Scientist: The target is the surface-adhesin protein E-like domain-containing protein from Acinetobacter.

Target sequence: MKKIILICITTMLSQYALAENWKFIVKDEDGSFYLDTDRIVKKDKTVNYWAKFVADADSEELDMKKGDYTLSHNLDQCADRTTNITLVEDYKKNGQLINSDPQDSDPSNIDDDEINLAFFKVVCK

Starting minibinder: MKSDEEIVREVVKFILKYEEELSEADIKFIVRKLIAYLRGLPGSPRMILVYRGAKALEKKHPEIFEELEKILQ

Modelled complex:
Amino acid sequence: MKKIILICITTMLSQYALAENWKFIVKDEDGSFYLDTDRIVKKDKTVNYWAKFVADADSEELDMKKGDYTLSHNLDQCADRTTNITLVEDYKKNGQLINSDPQDSDPSNIDDDEINLAFFKVVCK
Amino acid sequence: MKSDEEIVREVVKFILKYEEELSEADIKFIVRKLIAYLRGLPGSPRMILVYRGAKALEKKHPEIFEELEKILQ
């Protein structure tokens, strides 16, 4: 009985931890950007979140086929209005992971970029 | 410490230097990266596009890509 209960709890927690809820944020000429509203983590003055870019068409420039997507893990310093990427993951449309690239970029100012500003307005409210 | 005009001039010379090797898509990416550099665009979701373009150019022309990175460092 204990083992069955523990398996159920672990399964439920694993399913909850893997839950994703991609909200459309903004579109540009190359594709669409989404935010995972289930993985926004606010700690101190920093907000961690995952962004997804989905190619709306085949692109030689991006080396992507329609439906291929890239995830980024992002850090926003809401008070400073800065942002940076810490990890990029490339996927095929079918969900096959192609590449996982840790990033060591310095925080940059958000101000003039409509895509980054759109994310900032949602995550730093 | 290069001026914006000097950087633009160097990138134009770079494109002309590799004109026979670079596709139209490669040139569009290089221009996009130059514009991002000059505007000081931040390194979060917009930079996914710059990241993807950089990987595409690096795959096709790794030594040309490395030279571009030195210009825009």

Colleague: All structures and binding outcomes here are computed predictions, not measurements.

Scientist: The first step puts p.Ala25Arg and p.Ser44His into the binder. Ala25 rests against target Glu60 and Glu61; loop residue Ser44 hydrogen-bonds to target Thr83 and touches Asn74, Asn84 and Ile85. What happens?

Colleague: The pair is predicted to be strongly deleterious, so the start remains the incumbent, the design each step builds on. No reliable binding arrangement emerges. Either larger side chain might crowd the interface.

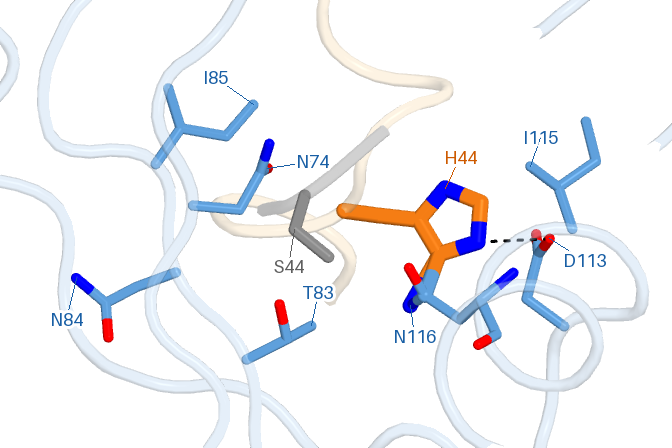
The binder's p.Ser44His near target Thr83, Asn84 and Ile85, with the old side chain gray, the new one orange and target residues blue. Here and below, any dashes link polar atoms that lie close in one sampled model; only those that persist from model to model count as bonds in the text.

Scientist: What about p.Gly53Ala, in the third helix? The glycine only grazes target Glu61 and Leu62.

Colleague: It is predicted to impair binding, and the binder's placement becomes uncertain. There may be no room for even a methyl group.

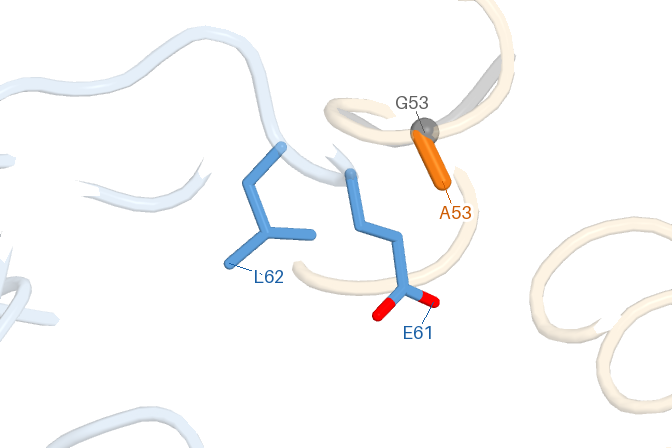
Mutation p.Gly53Ala beside target Glu61 and Leu62.

Scientist: And p.Arg52Leu? The arginine forms a salt bridge with target Asp90, touches Met64 and hydrogen-bonds to the backbone of Leu62 and Asp63.

Colleague: The modelled interface deteriorates, with no dependable pose. Leucine can supply neither the charge nor those hydrogen bonds, which probably explains it.

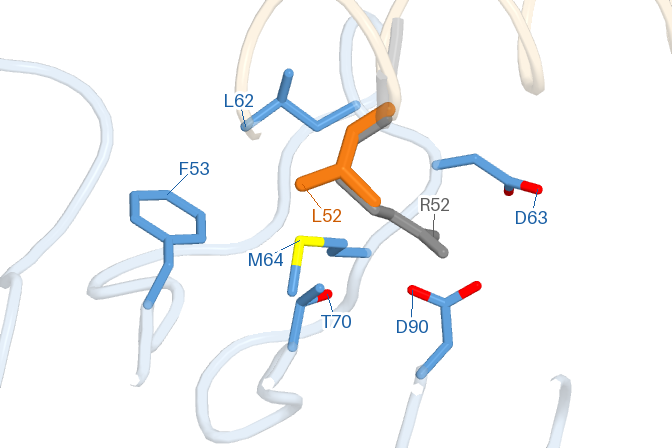
Mutation p.Arg52Leu among target Leu62, Asp63, Met64 and Asp90.

Scientist: Next come p.Arg32Met and p.Leu49Gln. Arg32 pairs with target Glu29, Asp30 and Glu61, while Leu49 lies against target Phe33 and Phe53.

Colleague: Together they are predicted to impair binding severely, leaving no trustworthy complex. Lost charge pairing or a polar amide against aromatic rings could be responsible.

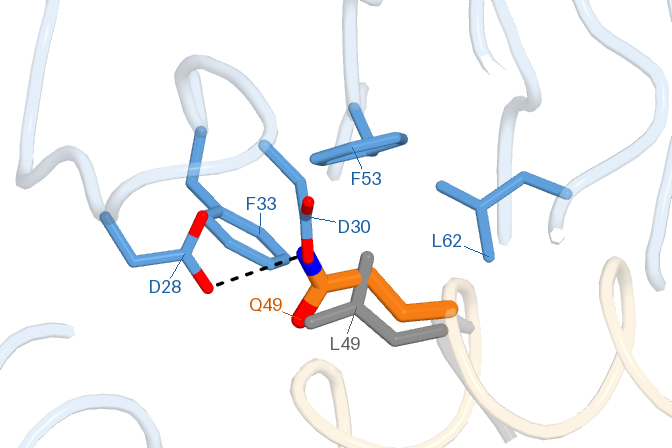
Mutation p.Leu49Gln near target Phe33 and Phe53.

Scientist: How does p.Gly43Gln fare? This loop glycine just brushes target Thr83 and Ser108.

Colleague: It is predicted to be deleterious, and the pose is unclear. The loop may need glycine's small size or backbone freedom.

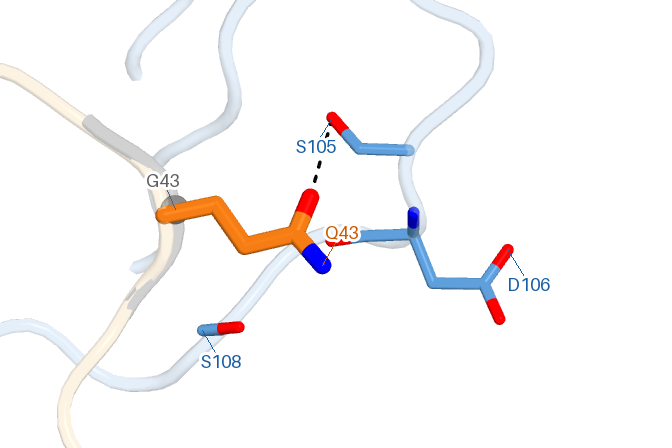
Mutation p.Gly43Gln beside target Ser105, Asp106 and Ser108.

Scientist: What of p.Ala25Asn, where the second helix meets target Glu60 and Glu61?

Colleague: It is predicted to impair binding, with no convincing placement. Alanine's compactness may suit this close approach.

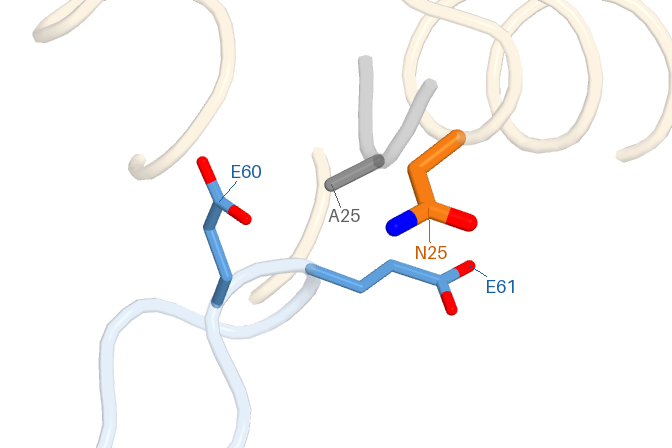
Mutation p.Ala25Asn facing target Glu60 and Glu61.

Scientist: Now p.Pro45Leu, at the start of the third helix. Proline contacts target Phe33, Ala51, Asn116 and Phe119.

Colleague: This is predicted to be beneficial and joins the incumbent. Leucine meets target Ile115 and Phe119, and its backbone hydrogen-bonds to Asn116. Nearby, binder Gly43 gains a backbone bond to target Asp106, and binder Arg46 a salt bridge to target Glu114, though some other contacts go. Leucine plausibly suits this hydrophobic patch while supplying the backbone NH that proline lacks.

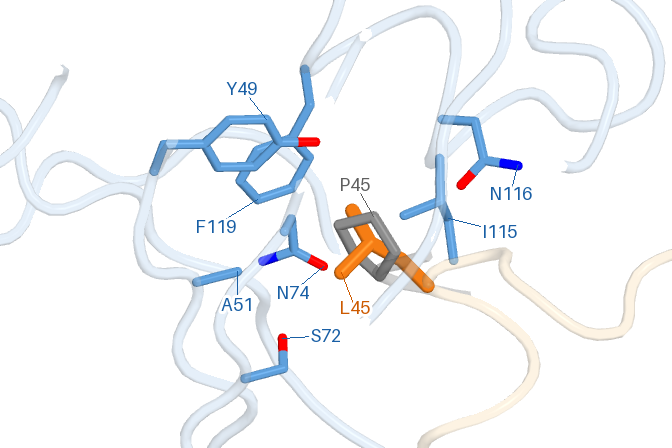
Mutation p.Pro45Leu near target Ile115, Asn116 and Phe119.

Scientist: What about p.Lys28Tyr with p.Leu49Met? Lys28 pairs with target Asp30 and Glu61; Leu49 now touches target Phe53 and Leu62.

Colleague: The modelled interface deteriorates sharply, and no reliable pose remains. Lost salt bridges or a poorer fit of flexible methionine could contribute.

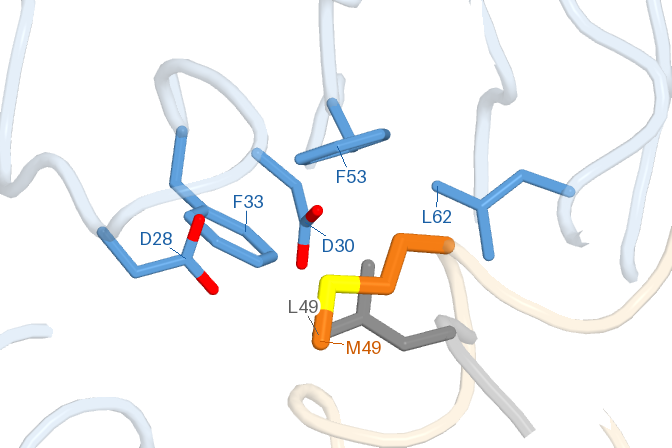
Mutation p.Leu49Met beside target Phe33, Phe53 and Leu62.

Scientist: Then p.Pro42Lys and p.Tyr51Phe. The loop proline touches target Asp106; the tyrosine contacts target Val88 and Asp101 and hydrogen-bonds to Asp90 and Asn99.

Colleague: They are predicted to improve binding greatly, and both are kept. The lysine's backbone hydrogen-bonds to target Ser108, and the phenylalanine sits against target Val88 and Gln103. The hydroxyl seems dispensable, and lysine may suit the acidic surroundings, but neither mutation can be credited alone.

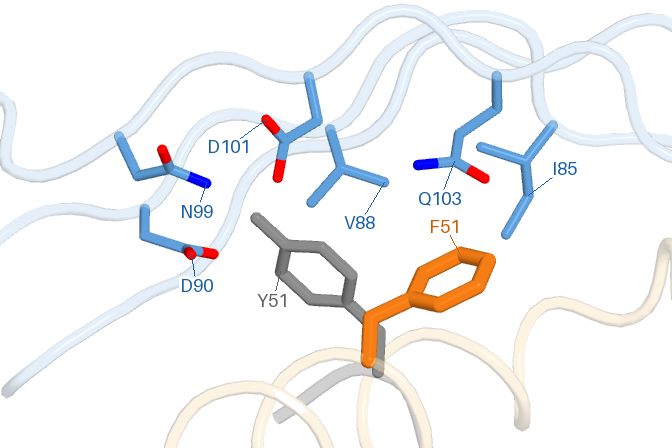
Mutation p.Tyr51Phe among target Val88, Asp90 and Gln103.

Scientist: And p.Phe29Arg with p.Gly43Thr? Phe29 leans on target Glu61, and Gly43 bonds through its backbone to target Asp106 and Ser108.

Colleague: That is predicted to be highly deleterious. Arginine reaches the backbone of target Glu60 and Glu61, and threonine touches Asn84 and Ser105, but binder Gly40 and Ser44 lose their hydrogen bonds to the target. Loop distortion is one possible cause.

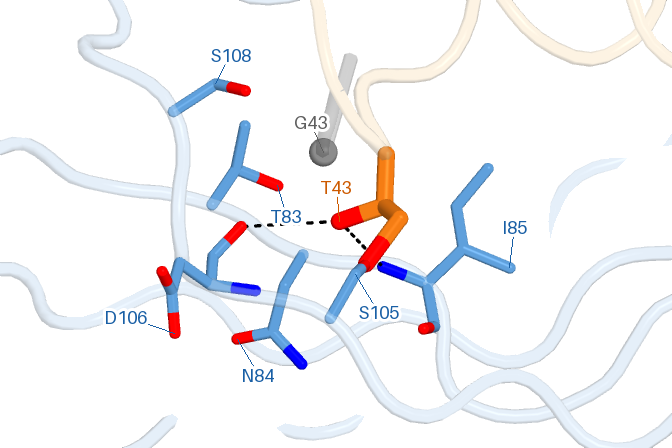
Mutation p.Gly43Thr near target Asn84, Ser105 and Asp106.

Scientist: What about p.Ile7Val and p.Ile35Glu, in the first and second helices? Neither isoleucine steadily contacts the target.

Colleague: The modelled interface improves, and both are carried forward. Neither new residue makes a lasting contact either, although binder Leu45 now nestles against target Asn116. The contacts do not really explain the gain.

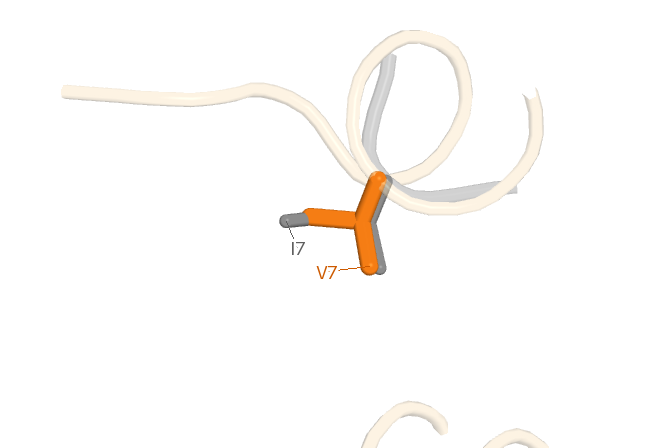
Mutation p.Ile7Val, with no target residue close enough to show.

Scientist: Next are p.Gly43Asn and p.Arg46Trp. Gly43 has its backbone bonds to target Asp106 and Ser108; Arg46 pairs with target Asp28, Asp113 and Glu114 and touches Ile115.

Colleague: They are predicted to impair binding greatly. Asparagine adds contacts with target Asn84, Ile85 and Ser105, but binder Gly40 and Ser44 again lose hydrogen bonds. Tryptophan still touches target Ile115 but gives up the salt bridges. Either loss could matter.

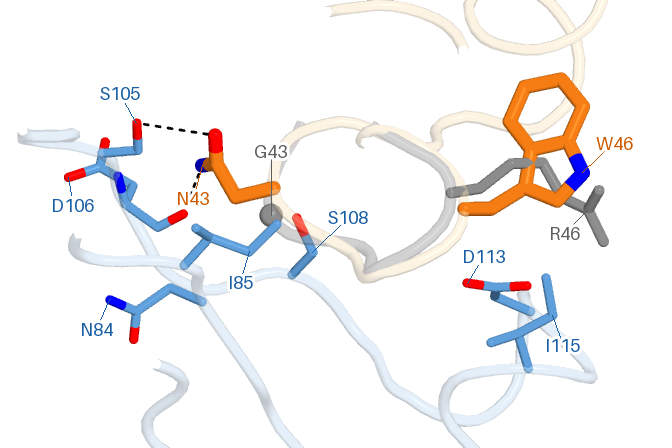
Mutations p.Gly43Asn and p.Arg46Trp with target Asp106, Asp113 and Ile115.

Scientist: And p.Lys28Asn? The lysine currently forms a salt bridge with target Glu61.

Colleague: It is predicted to be neutral, so the incumbent stays. Asparagine hardly reaches that glutamate, suggesting the bridge contributes little.

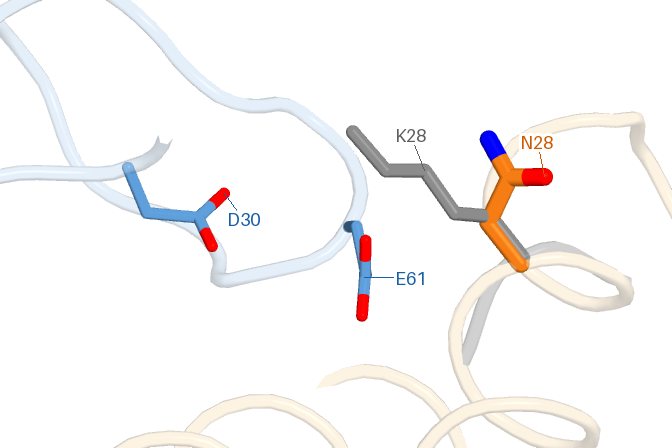
Mutation p.Lys28Asn near target Asp30 and Glu61.

Scientist: What if p.Lys28Tyr accompanies p.Arg52Met? Lys28 meets target Glu61, while Arg52 holds target Asp90 and the backbone of Leu62 and Asp63.

Colleague: The combination is predicted to be strongly deleterious, with no credible pose. Losing the arginine's polar network would fit the earlier leucine result, though tyrosine may contribute.

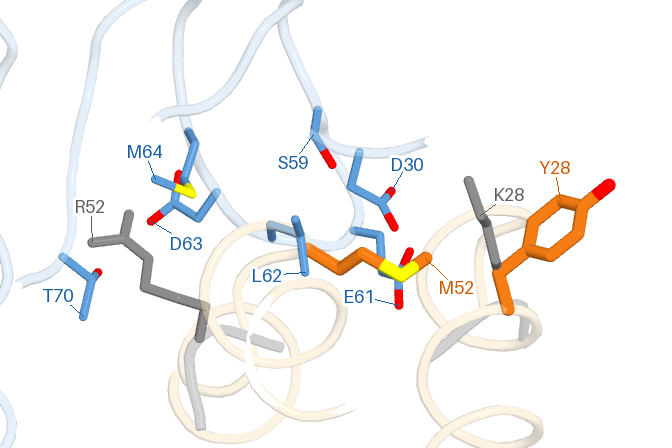
Mutations p.Arg52Met and p.Lys28Tyr, laid onto the earlier design's pose, near target Glu61, Leu62 and Asp63.

Scientist: How about p.Leu49Phe alone, where leucine touches target Phe53 and Leu62?

Colleague: The modelled interface deteriorates. The ring keeps those partners and adds target Asp28, Asp30 and Phe33. More contact need not help: it may crowd the site or shield carboxylates from water.

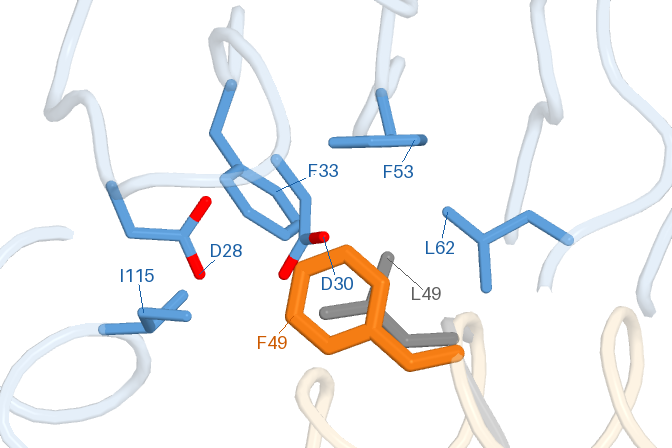
Mutation p.Leu49Phe among target Asp28, Asp30, Phe33 and Phe53.

Scientist: And p.Ala25Met, at the contact with target Glu60 and Glu61?

Colleague: It is predicted to impair binding severely. Methionine retains only the Glu61 contact, and binder Lys60 loses its salt bridge to target Glu60. As with asparagine and arginine, extra bulk is a plausible cause.

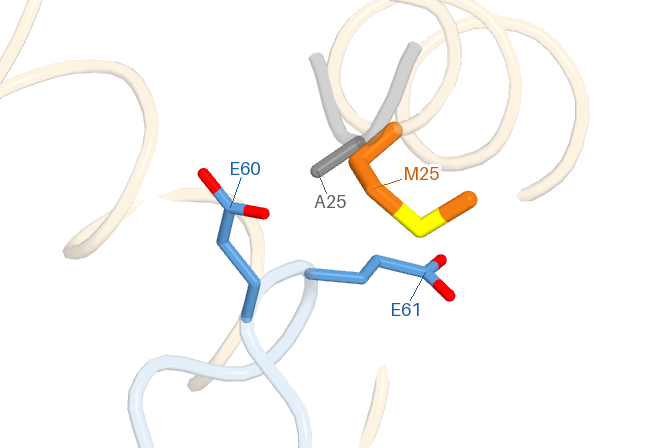
Mutation p.Ala25Met beside target Glu60 and Glu61.

Scientist: Now p.Arg39Ala with p.Leu49Phe. Arg39 pairs with target Asp113 and bonds to the backbone of Asp112; Leu49 rests on target Phe53 and Leu62.

Colleague: This step is predicted to be deleterious. Alanine makes no steady contact, and the ring again reaches target Asp28, Asp30 and Phe33. Since phenylalanine alone is unfavorable, the arginine's value remains unclear.

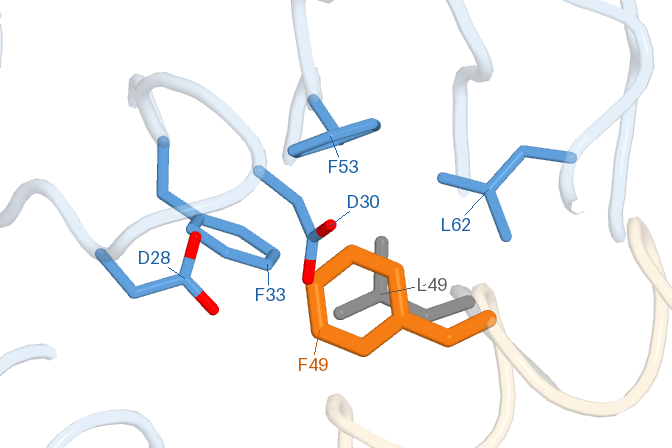
Mutation p.Leu49Phe with target Phe33, Phe53 and Leu62.

Scientist: What about p.Lys42Ala and p.Lys59Val? Lys42 now pairs with target Asp106 and makes backbone bonds to Ser105 and Ser108; Lys59 pairs with target Asp63.

Colleague: The modelled interface deteriorates greatly. Alanine keeps just the bond to target Ser108, and valine has no stable partner. Removing positive charges from this acidic interface probably hurts, though their shares cannot be separated.

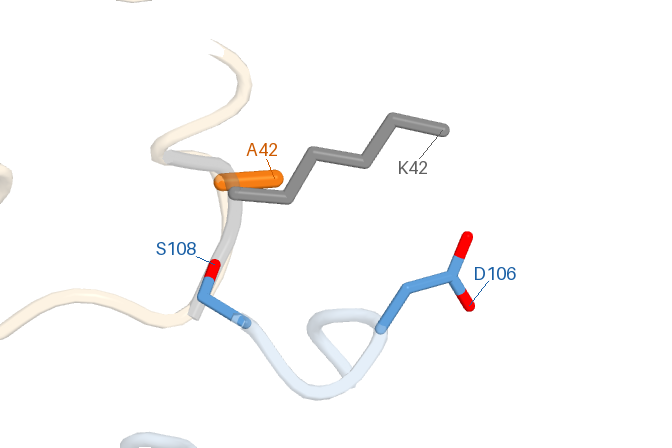
Mutation p.Lys42Ala near target Asp106 and Ser108.

Scientist: And p.Arg32Met with p.Leu41Phe? Arg32 bridges to target Asp30 and Glu61, and loop residue Leu41 touches target Asp112.

Colleague: They are predicted to impair binding. Methionine settles against target Leu62 and phenylalanine against Asp113. These contacts may compensate poorly for the salt bridges, or the ring may disturb the loop.

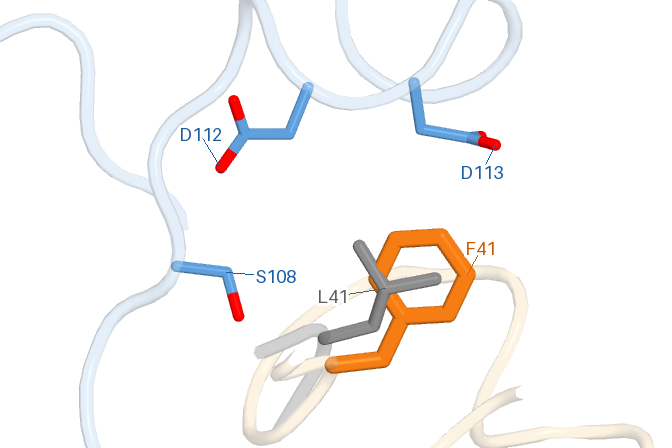
Mutation p.Leu41Phe beside target Ser108, Asp112 and Asp113.

Scientist: Which design ranks highest overall?

Colleague: The incumbent carrying p.Ile7Val, p.Ile35Glu, p.Pro42Lys, p.Pro45Leu and p.Tyr51Phe. It is predicted to bind far better than the start, and its interface is modelled with confidence.

Its sequence: MKSDEEVVREVVKFILKYEEELSEADIKFIVRKLEAYLRGLKGSLRMILVFRGAKALEKKHPEIFEELEKILQ

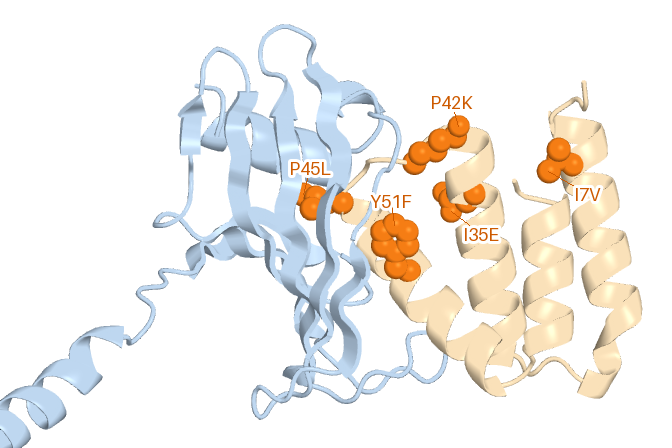
The final complex, with the target pale blue, the binder pale orange and side chains that differ from the start as orange spheres.

Scientist: So what does this target want from a binder?

Colleague: The predictions favor a hydrophobic helix face bordered by positive charge. Binder Leu45 covers target Ile115 and Phe119, binder Ile48 and Leu49 meet target Phe53, and binder Phe51 meets target Val88. At binder position 49, leucine is preferred to the larger phenylalanine.

Among the binder's charges, Arg52 has the clearest support, engaging both a target carboxylate and the target's backbone. Arg32, Arg39, Lys42, Arg46 and Lys59 also pair with acidic residues, but their evidence comes only from combined mutations, while Lys28 appears replaceable by asparagine.

The predictions also favor small binder residues at Ala25, Gly43 and Gly53. They argue against adding bulk there, even when it creates contacts, and against trading the basic border for hydrophobic side chains.